# A Nanobody against a Peptidase Inhibitor Family I36 Protein: A Case Study in Molecular Recognition

The target is a peptidase inhibitor family I36 protein from *Streptomyces*.

Target sequence: MKRLKVLFGATSVLLGGFFAASASAQIQHSPDDCPDKHFCVWSESNYEGKLDTTHQDALPPRSCTWLGVDAKSVVNNTDYNVNTYSKAGGGCGPTKRPHTIRSHERNWNMPVFAHIGYVYKGD

Starting design, a nanobody numbered sequentially along its chain: QVQLQESGGGLVQPGGSLRLSCAASGTGFLSKEVGWYRQAPGKERELVASIKSRGNANYAESVEGRFTISRDNVKNTLYLQMNSLKPEDTAMYYCRDFDTDSWGQGTQVTVSS

Folding the sequences together gives this model.
Amino acid sequence: MKRLKVLFGATSVLLGGFFAASASAQIQHSPDDCPDKHFCVWSESNYEGKLDTTHQDALPPRSCTWLGVDAKSVVNNTDYNVNTYSKAGGGCGPTKRPHTIRSHERNWNMPVFAHIGYVYKGD
Amino acid sequence: QVQLQESGGGLVQPGGSLRLSCAASGTGFLSKEVGWYRQAPGKERELVASIKSRGNANYAESVEGRFTISRDNVKNTLYLQMNSLKPEDTAMYYCRDFDTDSWGQGTQVTVSS
């Protein structure tokens, strides 16, 4: 069963609905909402709140950009390492220290950040 | 599925301006993430600018400060205002809807004295 037994089939029955719904649906769906080749951020930790997605072709290699959202969790489904810049760290710039989210990495709980930039090819 | 049609290309002198349009047709709508690419002869296609439904935009370094991307969600249309055009801006320009991976057929921009 893969995911679950009996339950399936179903249905109905059962108790699956109650505890499966509360546990599995919320956790498995939010980070999986990030499409392939996209850098995805959420306004809350644990992949909750507002979702913002950016196709990897739109990632800035030599500049810095505002995401349009204050973010606290991230999924990097791109081929690139993405530098994030915390709001507390004084903004974005080539000499600022980033928190790098590596290609195909995720982080459920980040210091709040609103800018990304200086993106470079990952492994 | 959205269908995209570009217009507004043409021949212009260096220093001139053009405004490209990309209309989404049929029952489709521009998605949350859309953009303009260009391809010059013999070169790889490159992103020029992109914009999200919330209005935040990104630009290639080579066009930043000269080009402005915008969108009109009521008219379902994406725009690229191109100012201070240079010969190296000569290319076929394509709009792309990233969510549906849809492309227009392109509009030619030629900057030549």

The structures and binding outcomes described here are all computed estimates, and only experiments could confirm them.

## 1. K to Y at position 32, with N to I at position 56

Once the mutant carrying K to Y at position 32 and N to I at position 56 is considered, binding to the target is expected to increase greatly relative to the running best, which here is the starting design. Both mutations are carried forward.

Position 32 lies in CDR1 and position 56 in CDR2. The binder's K32 has no steady partner, whereas Y32 hydrogen-bonds to the target's D52. N56 gives up a hydrogen bond to the backbone of the target's L67, and I56 instead rests against W66 and G68. A plausible reason is that a greasy side chain suits the neighborhood of W66 better than a polar one, but the two mutations arrive together and their shares cannot be separated.

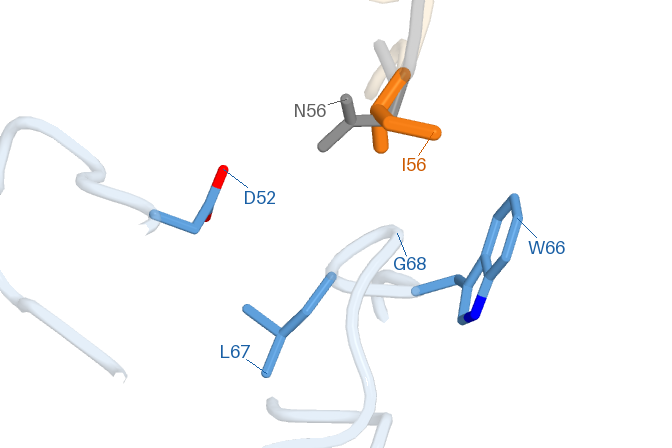
N to I at position 56, with the old side chain in gray, the new one in orange and the target's D52, W66, L67 and G68 in blue. Dashes in these pictures mark polar contacts in a single prediction; the text goes by what most predictions agree on, which may be fewer bonds.

## 2. K to Q at position 52

With K to Q at position 52, the binder is expected to bind far less tightly, so K52 stays.

In the running best, this CDR2 lysine forms a salt bridge with the target's D52, hydrogen-bonds to T54 and to the backbone of T53, and lies against T54. For the Q52 mutant, the model gives no placement that can be trusted, so its contacts cannot be read. Glutamine is polar but uncharged, and the loss of the positive charge facing D52 probably accounts for much of the predicted drop.

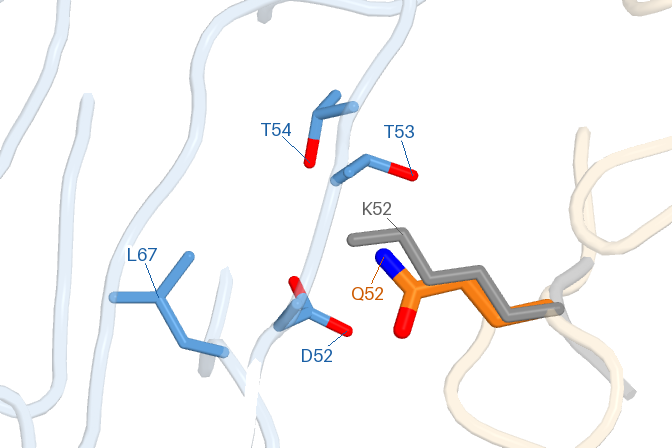
K to Q at position 52, with the mutant laid onto the earlier design's pose, near the target's D52, T53, T54 and L67.

## 3. Y to M at position 32, with E to A at position 33

Against the target, the mutant with Y to M at position 32 and E to A at position 33 is predicted to perform far worse than the running best, and neither mutation is kept.

These are neighbors in CDR1. Before the change, Y32 hydrogen-bonds to the target's D52, while E33 touches T54 and A58 and hydrogen-bonds to the backbone of H55. Neither methionine nor alanine can replace those side-chain hydrogen bonds, which may explain the result. The mutant has no reliable modelled pose, however, and the pair does not show which loss matters more.

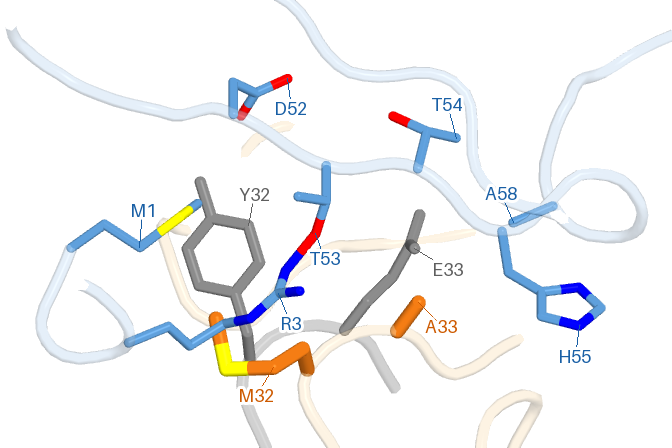
Y to M at position 32 and E to A at position 33, beside target residues including D52, T53, T54, H55 and A58.

## 4. E to Q at position 33, with A to L at position 57

Now, when it comes to E to Q at position 33 together with A to L at position 57, predicted binding to the target gets worse. The running best is unchanged.

Q33, in CDR1, keeps every contact listed for E33: T54, A58 and the backbone of H55. In CDR2, A57 has no steady partner, and the larger L57 only grazes the target's T65. Elsewhere, the binder's R54 moves against the target's K50, which brings two positive charges together. That may cost something, but the contacts do not settle which mutation is responsible.

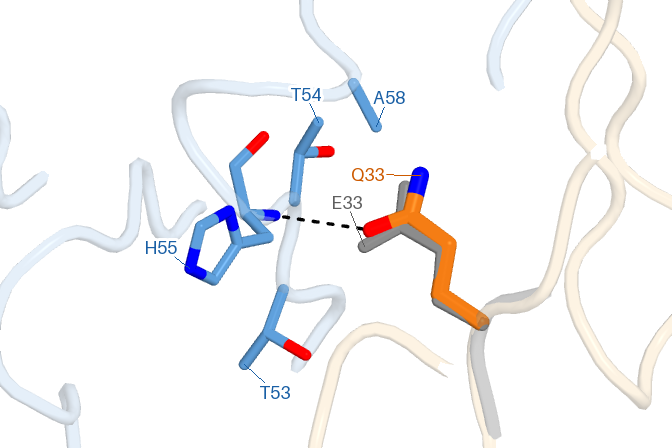
E to Q at position 33, with the old binder laid onto the new pose, near the target's T53, T54, H55 and A58.

## 5. Y to W at position 32, with S to N at position 50

Once the mutant with Y to W at position 32 and S to N at position 50 is considered, binding to the target is expected to decrease greatly relative to the running best. Y32 and S50 remain.

The CDR1 tyrosine starts with its hydrogen bond to the target's D52, while S50, in CDR2, makes only slight contact with A58. The mutant's pose is too uncertain for new contacts to be assigned. Tryptophan is aromatic too, but bulkier, so the site may be sensitive to size. With S50 changed at the same time, that remains a tentative reading.

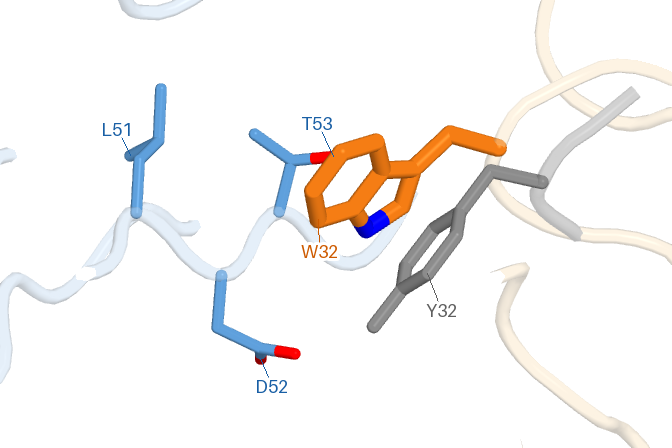
Y to W at position 32, near the target's L51, D52 and T53.

## 6. Y to L at position 32

With Y to L at position 32, the binder is expected to bind far less tightly, and the mutation is dropped.

This mutant tests the position alone. Y32 hydrogen-bonds to the target's D52; L32 finds no steady partner at all. Leucine's side chain is purely hydrocarbon and cannot form a hydrogen bond, so the loss of that link to an acidic residue is the likely reason for the predicted fall.

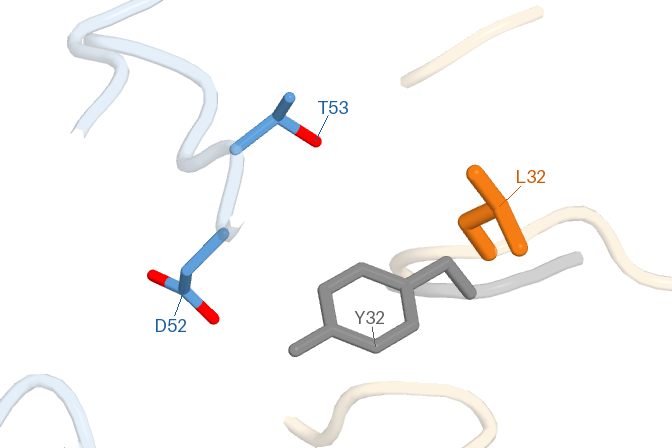
Y to L at position 32, near the target's D52 and T53.

## 7. I to L at position 56

Against the target, the mutant with I to L at position 56 is predicted to perform about on par with the running best. Isoleucine is retained.

I56, in CDR2, lies against the target's W66 and G68. L56 keeps both neighbors and adds L67. The two side chains are similar in size and equally greasy, which probably explains why the exchange matters so little here.

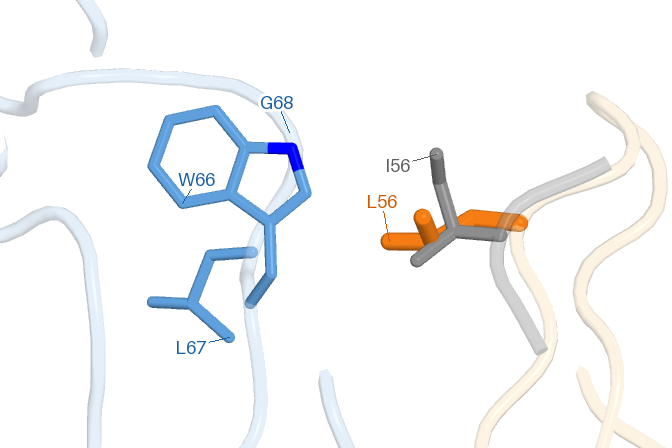
I to L at position 56, near the target's W66, L67 and G68.

## 8. N to I at position 58

Now, when it comes to N to I at position 58, predicted binding to the target gets worse, and N58 stays in the running best.

N58, at the end of CDR2, hydrogen-bonds to the backbone of the target's A58 and also touches T65. I58 keeps the contact with T65 but cannot form the side-chain hydrogen bond. The binder's E33 regains contact with H55, yet this does not appear to compensate. The lost polar contact is the simplest explanation, and it shows that the greasy residue that fits at position 56 does not transfer to position 58.

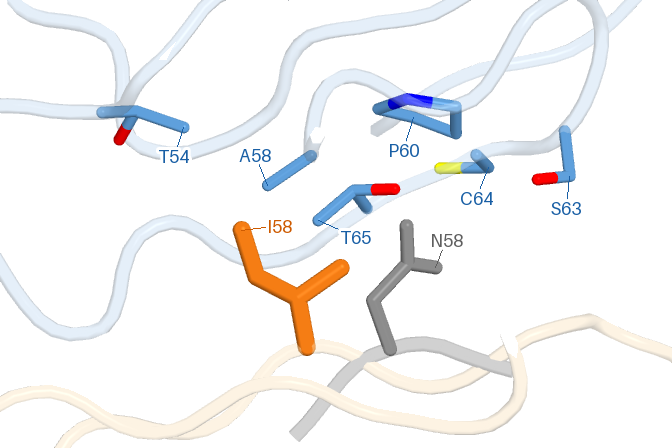
N to I at position 58, near target residues including A58, P60 and T65.

## 9. K to L at position 52, with F to L at position 98

Once the mutant with K to L at position 52 and F to L at position 98 is considered, binding to the target is expected to decrease greatly relative to the running best. Both original residues are kept.

K52 brings its salt bridge with the target's D52 and its hydrogen bonds around T53 and T54. F98, in CDR3, rests against H55, D57 and A58. No dependable pose emerges for the mutant. Leucine has no charge to offer D52, a likely contributor, but the part played by F98 cannot be separated.

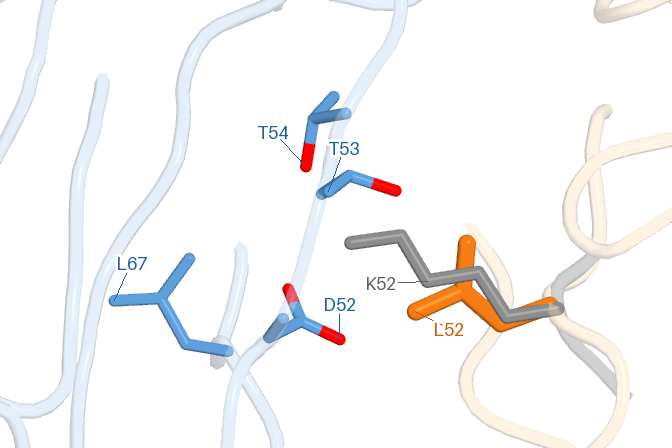
K to L at position 52, with the mutant laid onto the earlier design's pose, near the target's D52, T53, T54 and L67.

## 10. E to Q at position 33, with I to S at position 56

With E to Q at position 33 and I to S at position 56, the binder is expected to bind less tightly. Neither mutation is carried forward.

Q33 again reproduces the contacts of E33 with the target's T54, A58 and the backbone of H55. S56, by contrast, loses I56's contacts with W66 and G68 and finds no steady replacement. Serine is small and polar, so lost greasy contact is a reasonable explanation, although a cost from Q33 cannot be excluded. The binder's R54 also moves away from the target's K50, easing a clash of like charges without rescuing the mutant.

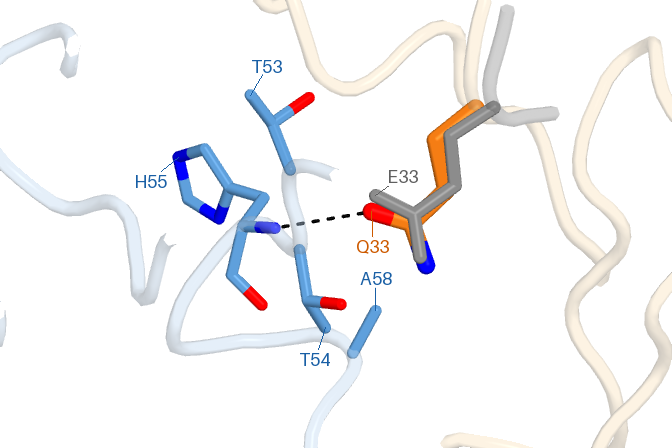
E to Q at position 33, near the target's T53, T54, H55 and A58.

## 11. D to W at position 99

Against the target, the mutant with D to W at position 99 is predicted to perform better than the running best, and W99 is carried forward.

D99, in CDR3, only skims the target's H38. W99 lies against T53 and hydrogen-bonds to it. Around it, the binder's Y32 now touches D52, and E33 gains hydrogen bonds to H38 and T53. F98 loses contact with D57 and A58, while R54 is no longer crowded against K50. The large aromatic side chain probably helps by offering more contact surface than aspartate.

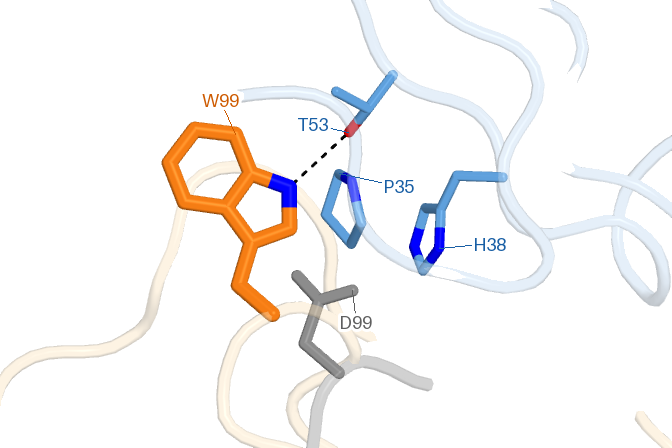
D to W at position 99, near the target's P35, H38 and T53.

## 12. K to Q at position 52

Now, when it comes to K to Q at position 52, tried again with W99 in place, predicted binding to the target gets far worse. K52 is retained.

The lysine still forms its salt bridge with the target's D52, along with its hydrogen bonds to T54 and the backbone of T53. Once more, Q52 yields no pose clear enough to interpret. The repeated result suggests that W99 does not make up for the missing positive charge.

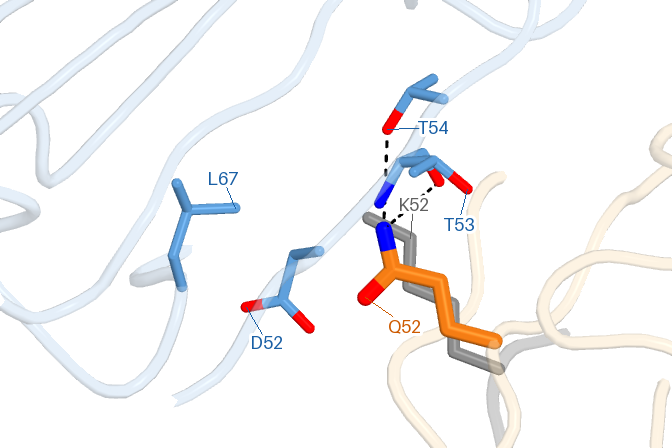
K to Q at position 52 in the W99 background, near the target's D52, T53, T54 and L67.

## 13. R to Q at position 96

Once the mutant with R to Q at position 96 is considered, binding to the target is expected to decrease greatly relative to the running best, and R96 stays.

This CDR3 arginine forms a salt bridge with the target's D57. Q96 has no steady contact. Glutamine remains polar but carries no charge, so the lost attraction to D57 is the likely cause.

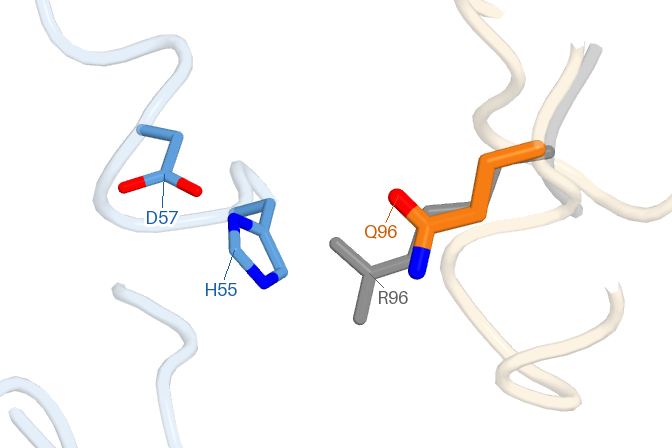
R to Q at position 96, near the target's H55 and D57.

## 14. R to W at position 96, with F to N at position 98

With R to W at position 96 and F to N at position 98, the binder is expected to bind far less tightly. Both CDR3 mutations are set aside.

R96 starts in its salt bridge with the target's D57, and F98 rests against H55. The mutant's modelled pose is too unsure to show what replaces them. Tryptophan cannot supply arginine's positive charge, which probably hurts, but the effect of losing F98 is not isolated.

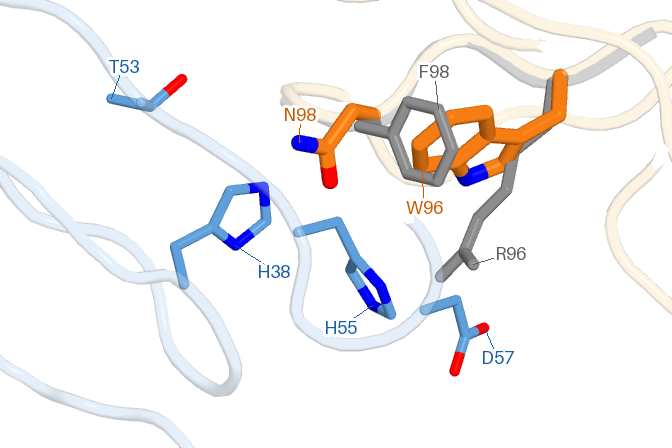
R to W at position 96 and F to N at position 98, with the mutant laid onto the earlier design's pose, near the target's H38, T53, H55 and D57.

## 15. F to K at position 29

Against the target, the mutant with F to K at position 29 is predicted to perform better than the running best, and K29 is carried forward.

Neither F29 nor K29, in CDR1, has a steady contact with the target. The only gain noted is elsewhere, where the binder's framework residue Y37 now rests against D57. The contacts therefore do not explain the improvement.

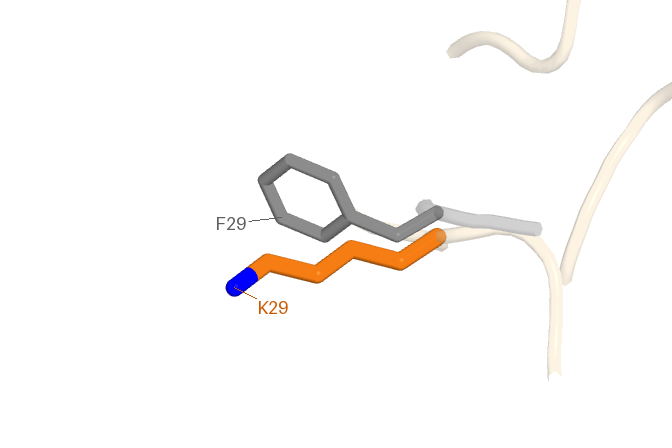
F to K at position 29, where no target residue is close enough to be drawn.

## 16. K to N at position 52, with S to T at position 53

Now, when it comes to K to N at position 52 together with S to T at position 53, predicted binding to the target gets far worse. The running best stands.

K52's salt bridge and hydrogen bonds give way to an N52 that hardly reaches the target's D52. Position 53 has no steady contact before or after. Asparagine is shorter than lysine and uncharged, which likely explains the loss, though S to T is not tested alone.

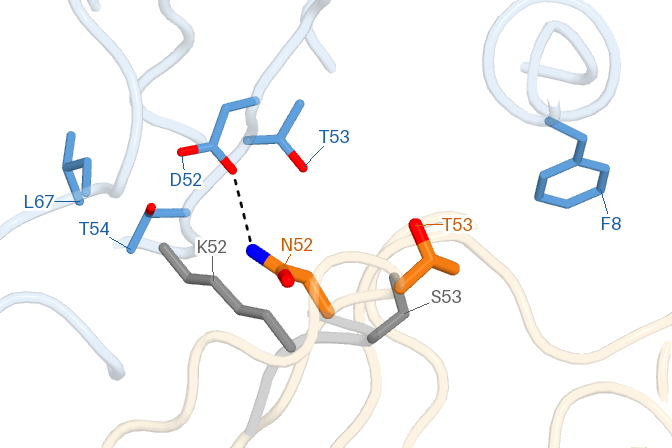
K to N at position 52 and S to T at position 53, near target residues including D52, T53, T54 and L67.

## The final design

The best design overall is the mutant from section 15, which carries Y32, I56, W99 and K29. Its predicted binding is far better than that of the starting design.

Final sequence: QVQLQESGGGLVQPGGSLRLSCAASGTGKLSYEVGWYRQAPGKERELVASIKSRGIANYAESVEGRFTISRDNVKNTLYLQMNSLKPEDTAMYYCRDFWTDSWGQGTQVTVSS

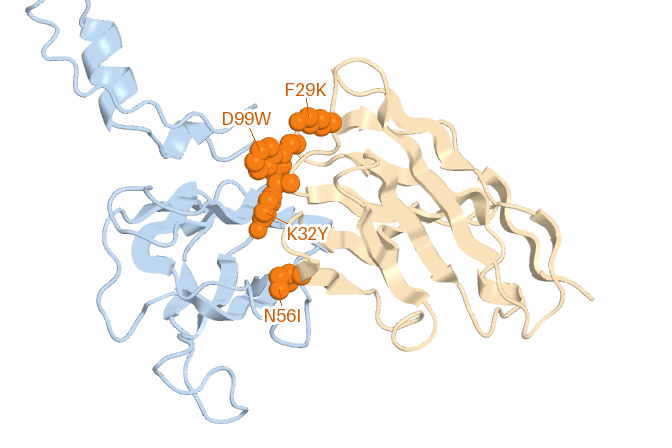
The whole final complex, with the target in pale blue, the binder in pale orange and the side chains that differ from the start as orange spheres.

## What this target wants from a binder

The predictions favor a binder that answers the target's acidic residues with positive charge. K52 pairs with D52, and every replacement tried there (Q, L or N) is predicted to be far worse, with Q tested alone. R96 pairs with D57, and Q alone at that position is similarly costly. R54 also forms a salt bridge with D52, but it is never varied.

Position 32 favors tyrosine, which both touches and hydrogen-bonds to D52. Leucine alone fails there in the predictions, as do methionine and tryptophan in paired mutants. Position 99 favors a broad aromatic residue: W99 reaches P35, L51 and T53 in the final model.

Position 56 accepts either isoleucine or leucine, and serine looks unfavorable, though it is tested only alongside Q33. Position 58 prefers asparagine to isoleucine. Neither position is among the confident contacts of the final model, so their roles are less certain. E33 and F98 both contact the target and are best kept, but they are changed only in combination. K29 helps for reasons the contacts do not show.

Above all, the predictions advise against removing the positive charges at positions 52 and 96, or trading Y32 for a purely greasy side chain.